# A minibinder on the helical surface of a nucleotidyltransferase

The surface that the binder covered on its target, a nucleotidyltransferase, was built from helices and mixed aromatic and aliphatic side chains with charged and polar ones. The binder, a 69-residue miniprotein, met it with two helices of its own.

Target sequence: MRSDTERLRDILEAIENIEKYTKQGKQRFEQDELVYTWIVYHLQIIGEASSAMSKTFMENHLEIPWRDMIDFRNILVHEYFQIDSRIIWKVVTEELPNLKKMVLEILKKLHD

Starting binder sequence: SLEEEIYMYRPVLGSLAAKMARLERKAASGEGLTPKEADFYRQLAALYNKFARKLEEVIRAYERERGRQ

Co-folded model of the target and the binder:
């Protein structure tokens, strides 16, 4: 059974896998179906890990938008082809950096 | 690189297949699929088949570089 800490590391790894390709620019994201699908896949992983997080852990770390990530994953799973790619791009460039910062801060405290 | 593309295609194909399998199980359950779900399945299958063919091409190219026929 994966711990909350291990799930948090899964979230961090998924963010890093997304960043590898967002750093290559919006045009590649829009024009490369494999890159687009890879990014969406890892966004789904983030939501899945969030959904599996213990209730106590989530209550202790309300700075992380757990519900938003879970809800977004549900949209990605069920309405994949209807999602506007501009929404995906905004999430990964405008929201993920802050999530990464929060995850790293929590992991640092847990390690210490 | 060709290795990087192979690395990316495998989990992406797995994710598409998982979505298709869930819909296949629902179709078999007796309720069937709504028209929207059936269309979603067709789009997933089309993308899966496209990526599977591309992965096959990448694997062949990778093996030619290594094997030197």
């Amino acid at each position: 059974m994966r711990s909350d800490t291990e799930r948090l590391r899964d979230i961090l790894e998924a963010i890093e896998n997304i960043e590898k390709y967002t750093k290559q620019g919006k045009q590649r994201f829009e024009q490369d179906e494999l890159v687009y699908t890879w990014i969406v896949y890892h966004l789904q992983i983030i939501g899945e890990a969030s959904s599996a997080m213990s209730k106590t852990f989530m209550e202790n770390h309300l700075e992380i938008p757990w519900r938003d990530m879970i809800d977004f994953r549900n949209i990605l799973v069920h309405e994949y082809f209807q999602i506007d790619s501009r929404i995906i791009w905004k999430v990964v460039t405008e929201e993920l950096p802050n999530l990464k910062k929060m995850v790293l801060e929590i992991l640092k405290k847990l390690h210490d | 690189s060709l290795e990087e593309e192979i690395y990316m295609y495998r989990p992406v194909l797995g994710s598409l297949a998982a979505k298709m399998a869930r819909l296949e199980r629902k179709a078999a359950s007796g309720e069937g699929l709504t028209p929207k779900e059936a269309d979603f399945y067709r789009q997933l299958a089309a993308l899966y088949n496209k990526f599977a063919r591309k992965l096959e091409e990448v694997i062949r190219a990778y093996e030619r570089e290594r094997g030197r026929q």

At the start, the binder's first helix ran from target K20 and Y21 across L34, T37, W38 and Y41 to Q44 and V77. Its second helix covered target H78, Y80 and F81 and reached E33. All structures and binding effects described here are model predictions, and experiments might show something different. Each mutant was compared with the working design, the best sequence up to that point.

## The edge at target K20 and Y21

The first mutant, E4L, ranked about level with the starting design. Binder E4 had formed a salt bridge with target K20 and a hydrogen bond with Y21, whereas leucine only grazed Y21. Losing both polar interactions at no clear cost suggested that they contributed little, perhaps because water competes well for such partners. The mutation was not kept.

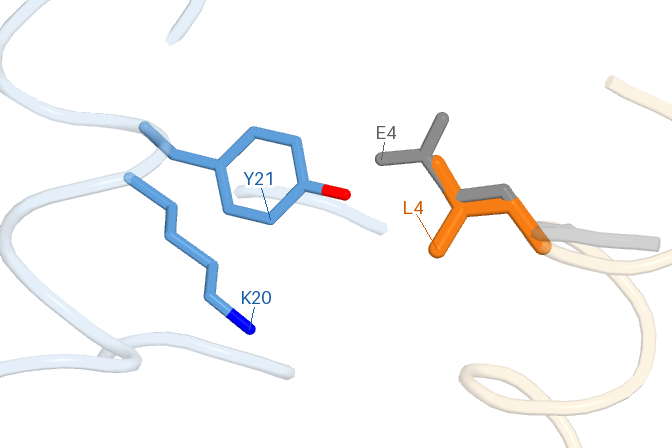
E4L beside target K20 and Y21, with the old side chain in gray, the new one in orange and target residues in blue. Only one of the repeated predictions is pictured each time, with dashes for its possible hydrogen bonds; only those that persist from model to model count as bonds in the text.

E4I was about as likely to bind as the starting design, by the model. Isoleucine also gave up the salt bridge and hydrogen bond for a faint contact with target Y21, so branching closer to the backbone made no evident difference. E4 stayed.

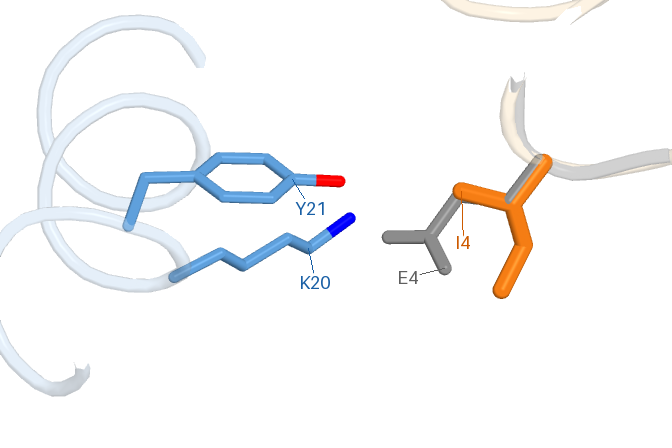
E4I with target K20 and Y21.

## The aromatic residues W38, Y41 and F81 of the target

P11E ranked higher and became the working design. The binder's proline had rested against target W38 and Y41. Glutamate kept the W38 contact and added a hydrogen bond to Y41, while binder K19 lost touch with V77. The new bond was one possible benefit. Another was the removal of proline, which lacks a backbone amide hydrogen and tends to distort a helix.

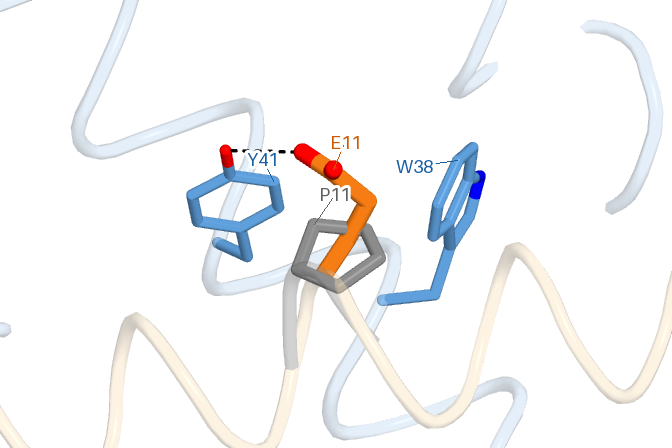
P11E with target W38 and Y41.

Q43K, in the second helix, made the binder more likely to bind, by the model, and was carried forward too. Glutamine and lysine both lay against target F81. Lysine's long hydrocarbon stem and positive tip can suit an aromatic neighbor, but the unchanged contacts did not explain the gain.

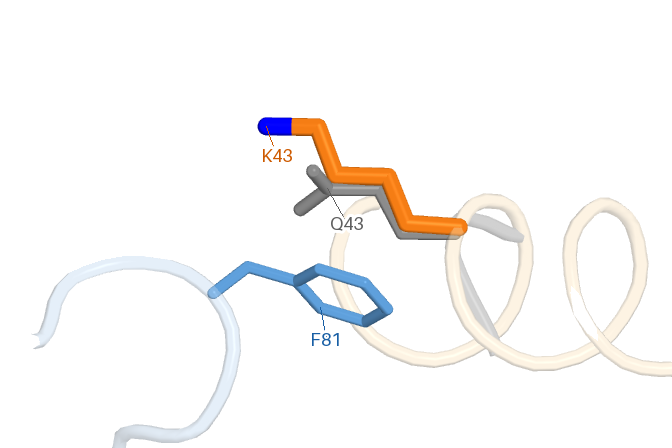
Q43K with target F81.

E11I left the ranking essentially unchanged. Isoleucine touched target W38 and Y41 as glutamate had, without being able to hydrogen-bond to the tyrosine. That bond was therefore apparently dispensable, and the earlier gain may have owed more to replacing proline. The working design retained E11.

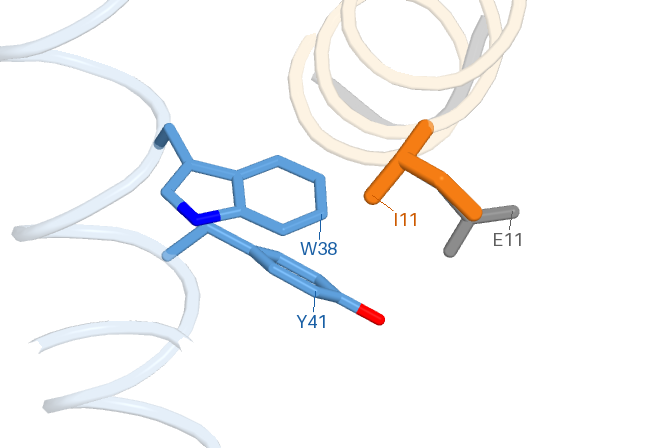
E11I with target W38 and Y41.

With L47Y, the binder ranked far lower. Leucine had sat against target F81. Tyrosine preserved that contact and added a hydrogen bond to E33, and binder K19 gained a contact with Y80. These additions gave no obvious reason for the drop, although a rigid ring may have fitted the space less well than leucine. The mutation was discarded.

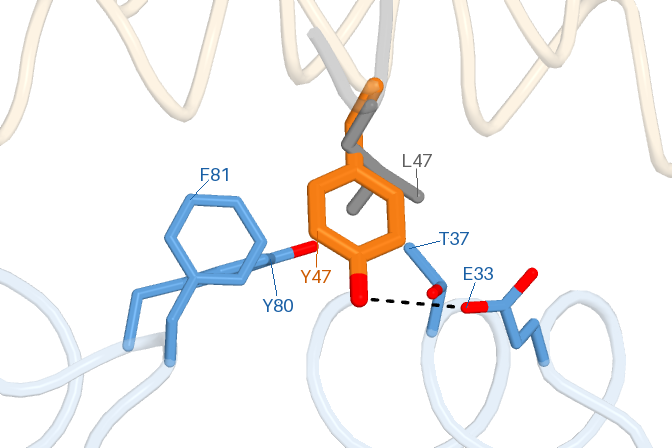
L47Y among target E33, T37, Y80 and F81.

The double mutant M8Q and E11K was much less likely to bind, by the model, and was set aside. Binder M8 had nestled among target Y21, L34 and W38, while E11 had engaged W38 and Y41. The mutant could not be placed reliably, so its contacts were unknown. A polar amide in a hydrophobic patch could have been costly, as could the charge reversal, but neither mutation was tested alone.

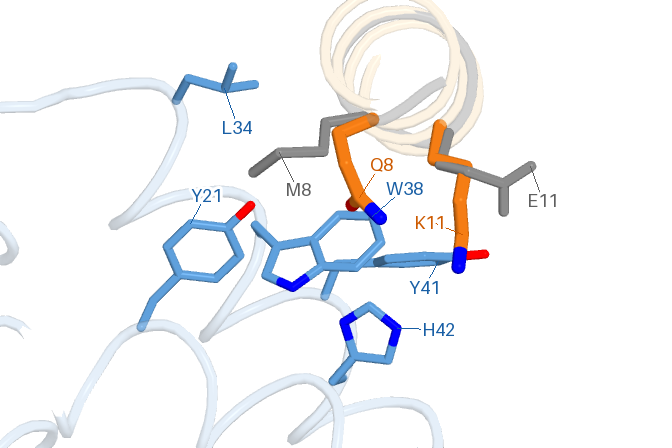
M8Q and E11K, laid onto the earlier design's pose, with target Y21, L34, W38, Y41 and H42.

Y7F ranked about the same as the working design. Both rings leaned on target W38, which suggested that the tyrosine hydroxyl added little to this contact. Y7 remained in place.

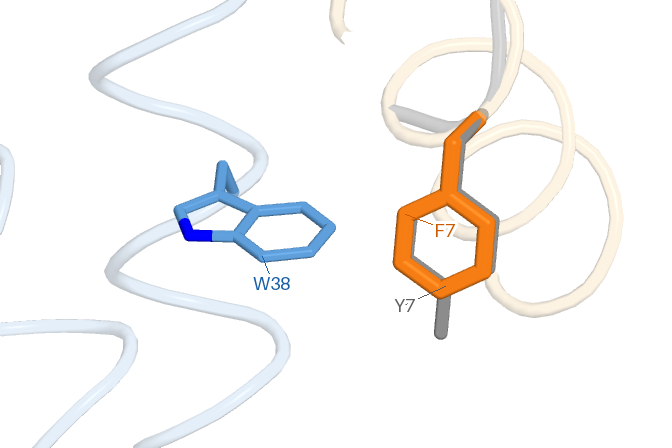
Y7F with target W38.

E11W ranked lower and was not adopted. Tryptophan lost the hydrogen bond to target Y41 but covered W38 and Y41 and extended to H42 and I45. Elsewhere, binder L16 and K19 met Y41, and L47 replaced F40 against Y80. Since isoleucine had done without the hydrogen bond, the likelier problem was bulk that shifted the surrounding interface.

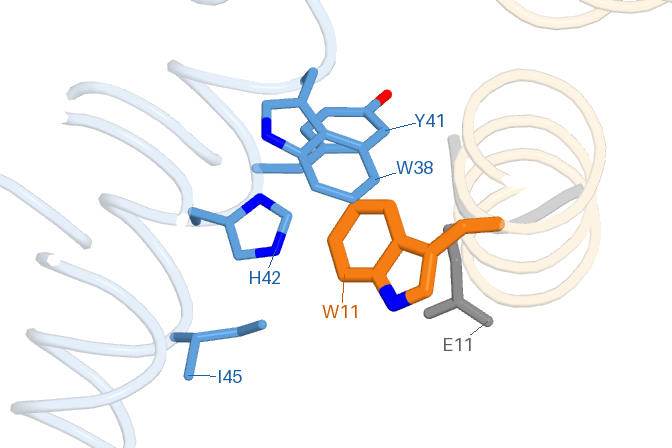
E11W with target W38, Y41, H42 and I45.

## Around target E33 and L34

K50H made the binder far less likely to bind, by the model. Binder K50 had formed a salt bridge with target E33, and histidine offered only a hydrogen bond. Histidine is shorter and mostly uncharged at neutral pH, so the result suggested that this glutamate needed a positive partner with enough reach. K50 was retained.

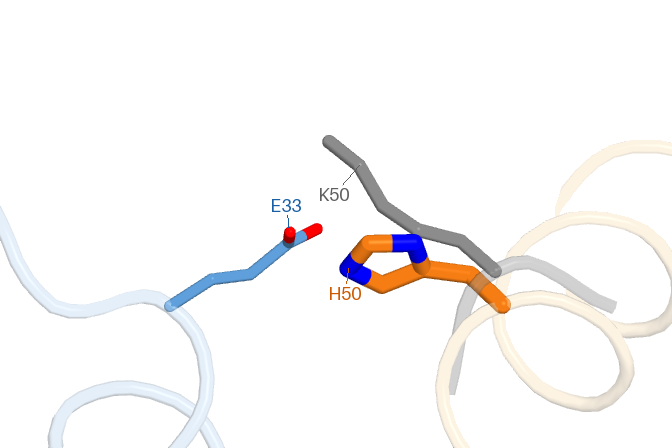
K50H with target E33.

E4W together with Y9V ranked far lower and was dropped. Binder E4 had paired with target K20 and Y21, and Y9 had covered L34, but the mutant had no dependable predicted arrangement. Earlier replacements of E4 had been tolerated, making the loss of its polar bonds an unlikely cause. Tryptophan's bulk, the removal of the ring beside L34 and valine's weak preference for helices all remained possibilities.

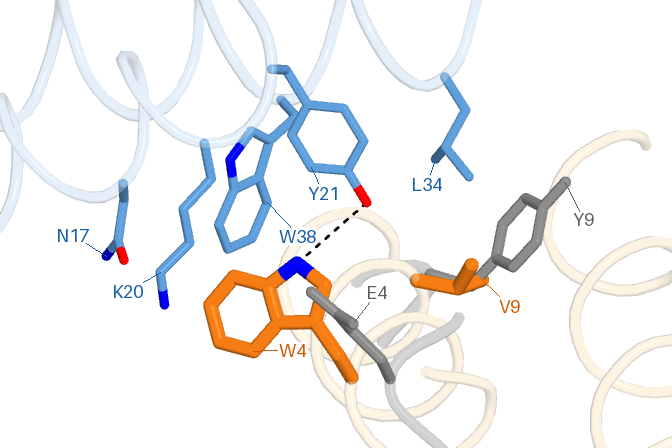
E4W and Y9V with target N17, K20, Y21, L34 and W38.

## The stretch from target T37 to F81

L47F also fell far down the ranking and was rejected. Phenylalanine kept leucine's contact with target F81 and added E33, T37 and Y80. Binder K19 also met Y80, while V12 lost L34. With tyrosine and phenylalanine both faring badly, the ring itself seemed to be the difficulty, possibly because making room for it disturbed the fit nearby.

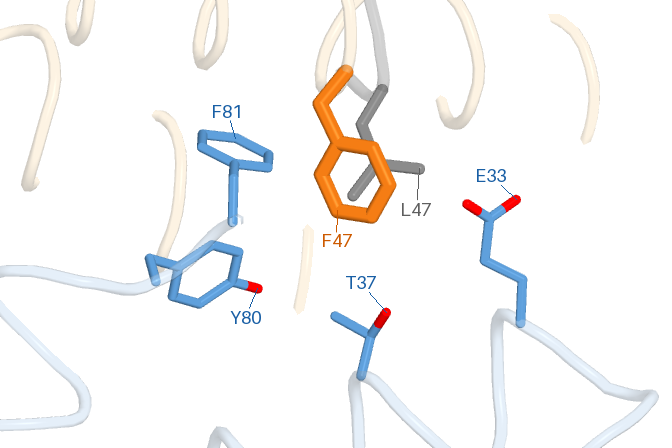
L47F among target E33, T37, Y80 and F81.

The L47V mutant was less likely to bind, by the model, though the loss was smaller than with the rings. Valine still touched target F81, so the contacts alone did not account for it. Being shorter and branched near the backbone, it may have filled the space poorly or weakened the helix. Leucine, intermediate in size, stayed.

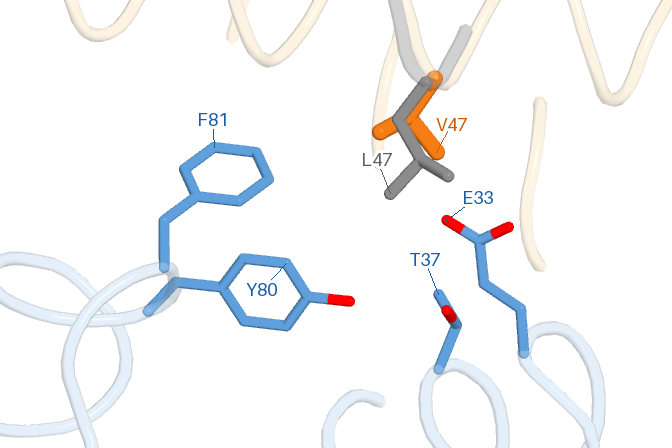
L47V among target E33, T37, Y80 and F81.

S15W combined with K19L ranked higher, and both mutations entered the working design. The binder's small serine had touched only target Y41, whereas tryptophan spread across T37, V40, Y41, Q44 and Y80. At position 19, lysine's hydrogen bond to Q44 gave way to a hydrophobic contact between leucine and V77. Burying more nonpolar surface plausibly explained the gain, but the credit could not be divided between the two mutations.

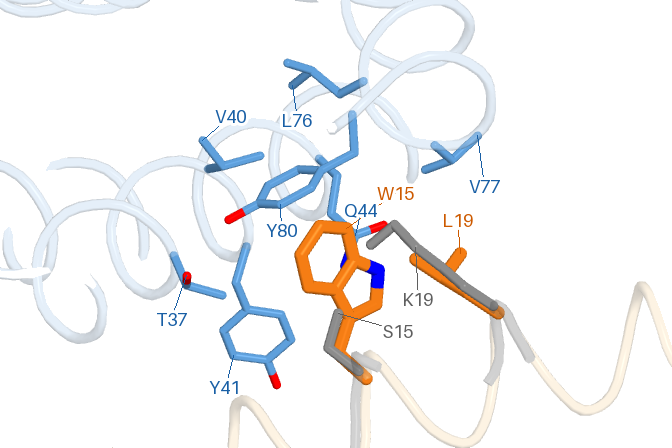
S15W and K19L with target T37, V40, Y41, Q44, L76, V77 and Y80.

## The side from target K20 to W38

E4A neither raised nor lowered the ranking appreciably. Alanine lost the bonds to target K20 and Y21 and made no consistent contact in their place. This strengthened the inference that binder position 4 supplied little of the predicted binding. The working design kept E4.

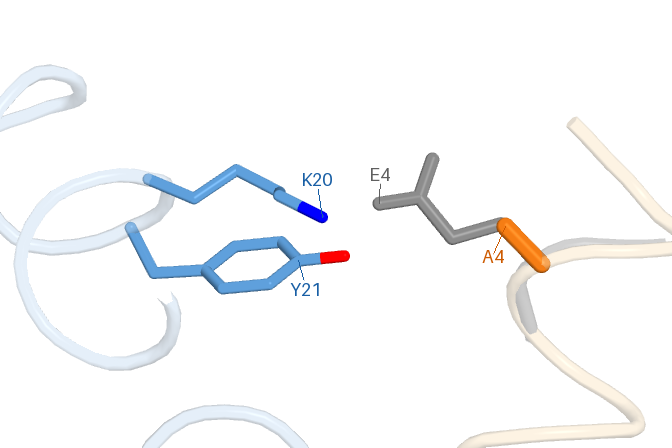
E4A with target K20 and Y21.

F51L was roughly as likely to bind as the working design, by the model. Phenylalanine had lain across target E33, L34 and T37, which leucine merely brushed. Binder L47 meanwhile traded its contact with E33 for one with Y80. The full ring seemed unnecessary, or the adjustment compensated for its loss. The mutation was not carried forward.

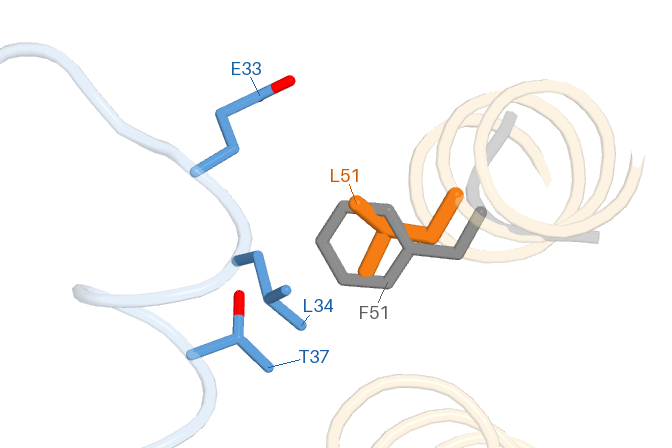
F51L with target E33, L34 and T37.

E4K paired with Y7W ranked about level, leaving the working design unchanged. Lysine replaced the polar bonds of binder E4 with a positive charge near the positive target K20, while tryptophan took over tyrosine's contact with W38. The result fitted the tolerance already seen at both positions, although opposing effects could have canceled.

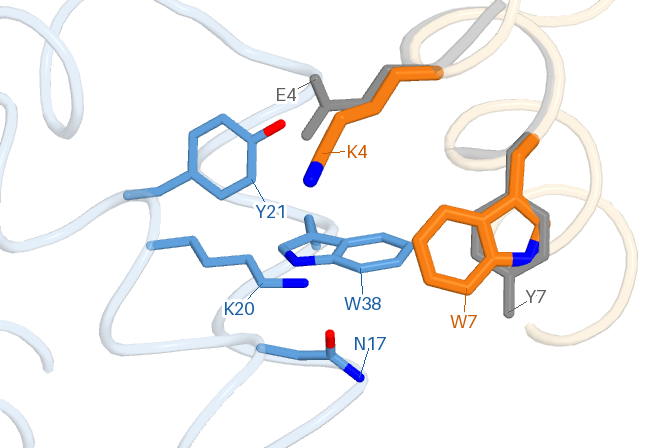
E4K and Y7W with target N17, K20, Y21 and W38.

## What the target favored in a binder

The best design overall carried P11E, Q43K, S15W and K19L. It ranked far higher than the starting design, and its interface was predicted with confidence.

Final binder sequence: SLEEEIYMYREVLGWLAALMARLERKAASGEGLTPKEADFYRKLAALYNKFARKLEEVIRAYERERGRQ

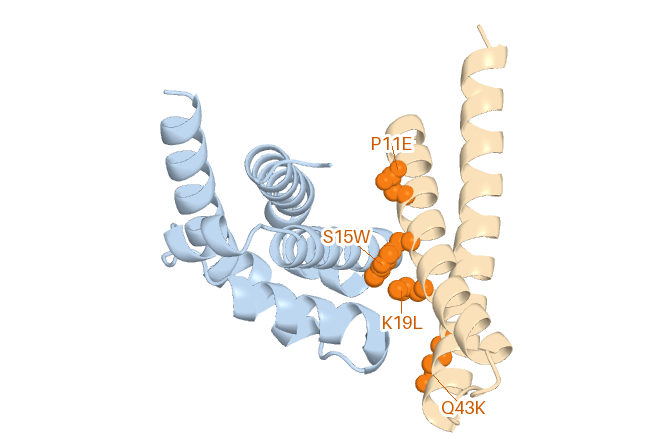
The whole final complex, with the target in pale blue, the binder in pale orange and side chains that differ from the start as orange spheres.

Along the binder's first helix, the predictions favored hydrophobic cover for the target. M8, Y9 and V12 covered the patch around target L34 and W38, although their individual contributions were not isolated. W15 and L19 were favored as a pair, placing a large ring between target T37, Y41 and Y80 and an aliphatic side chain against V77. Position 11 did best with a medium-sized residue, either glutamate or isoleucine.

On the second helix, binder F40, K43, L44 and L47 gathered around target F81, with lysine preferred over glutamine at 43 and leucine over every alternative tried at 47. The predictions also strongly favored lysine over histidine at 50, where it formed a salt bridge with target E33. There was more freedom at position 4, among the aromatic residues at 7, and between phenylalanine and leucine at 51.

The choices to avoid, according to the model, were proline or tryptophan at 11, an aromatic ring or valine at 47, histidine at 50, and the combinations of M8Q with E11K and E4W with Y9V. Extra contacts alone were a poor guide, since larger side chains at 11 and 47 touched more of the target yet ranked lower.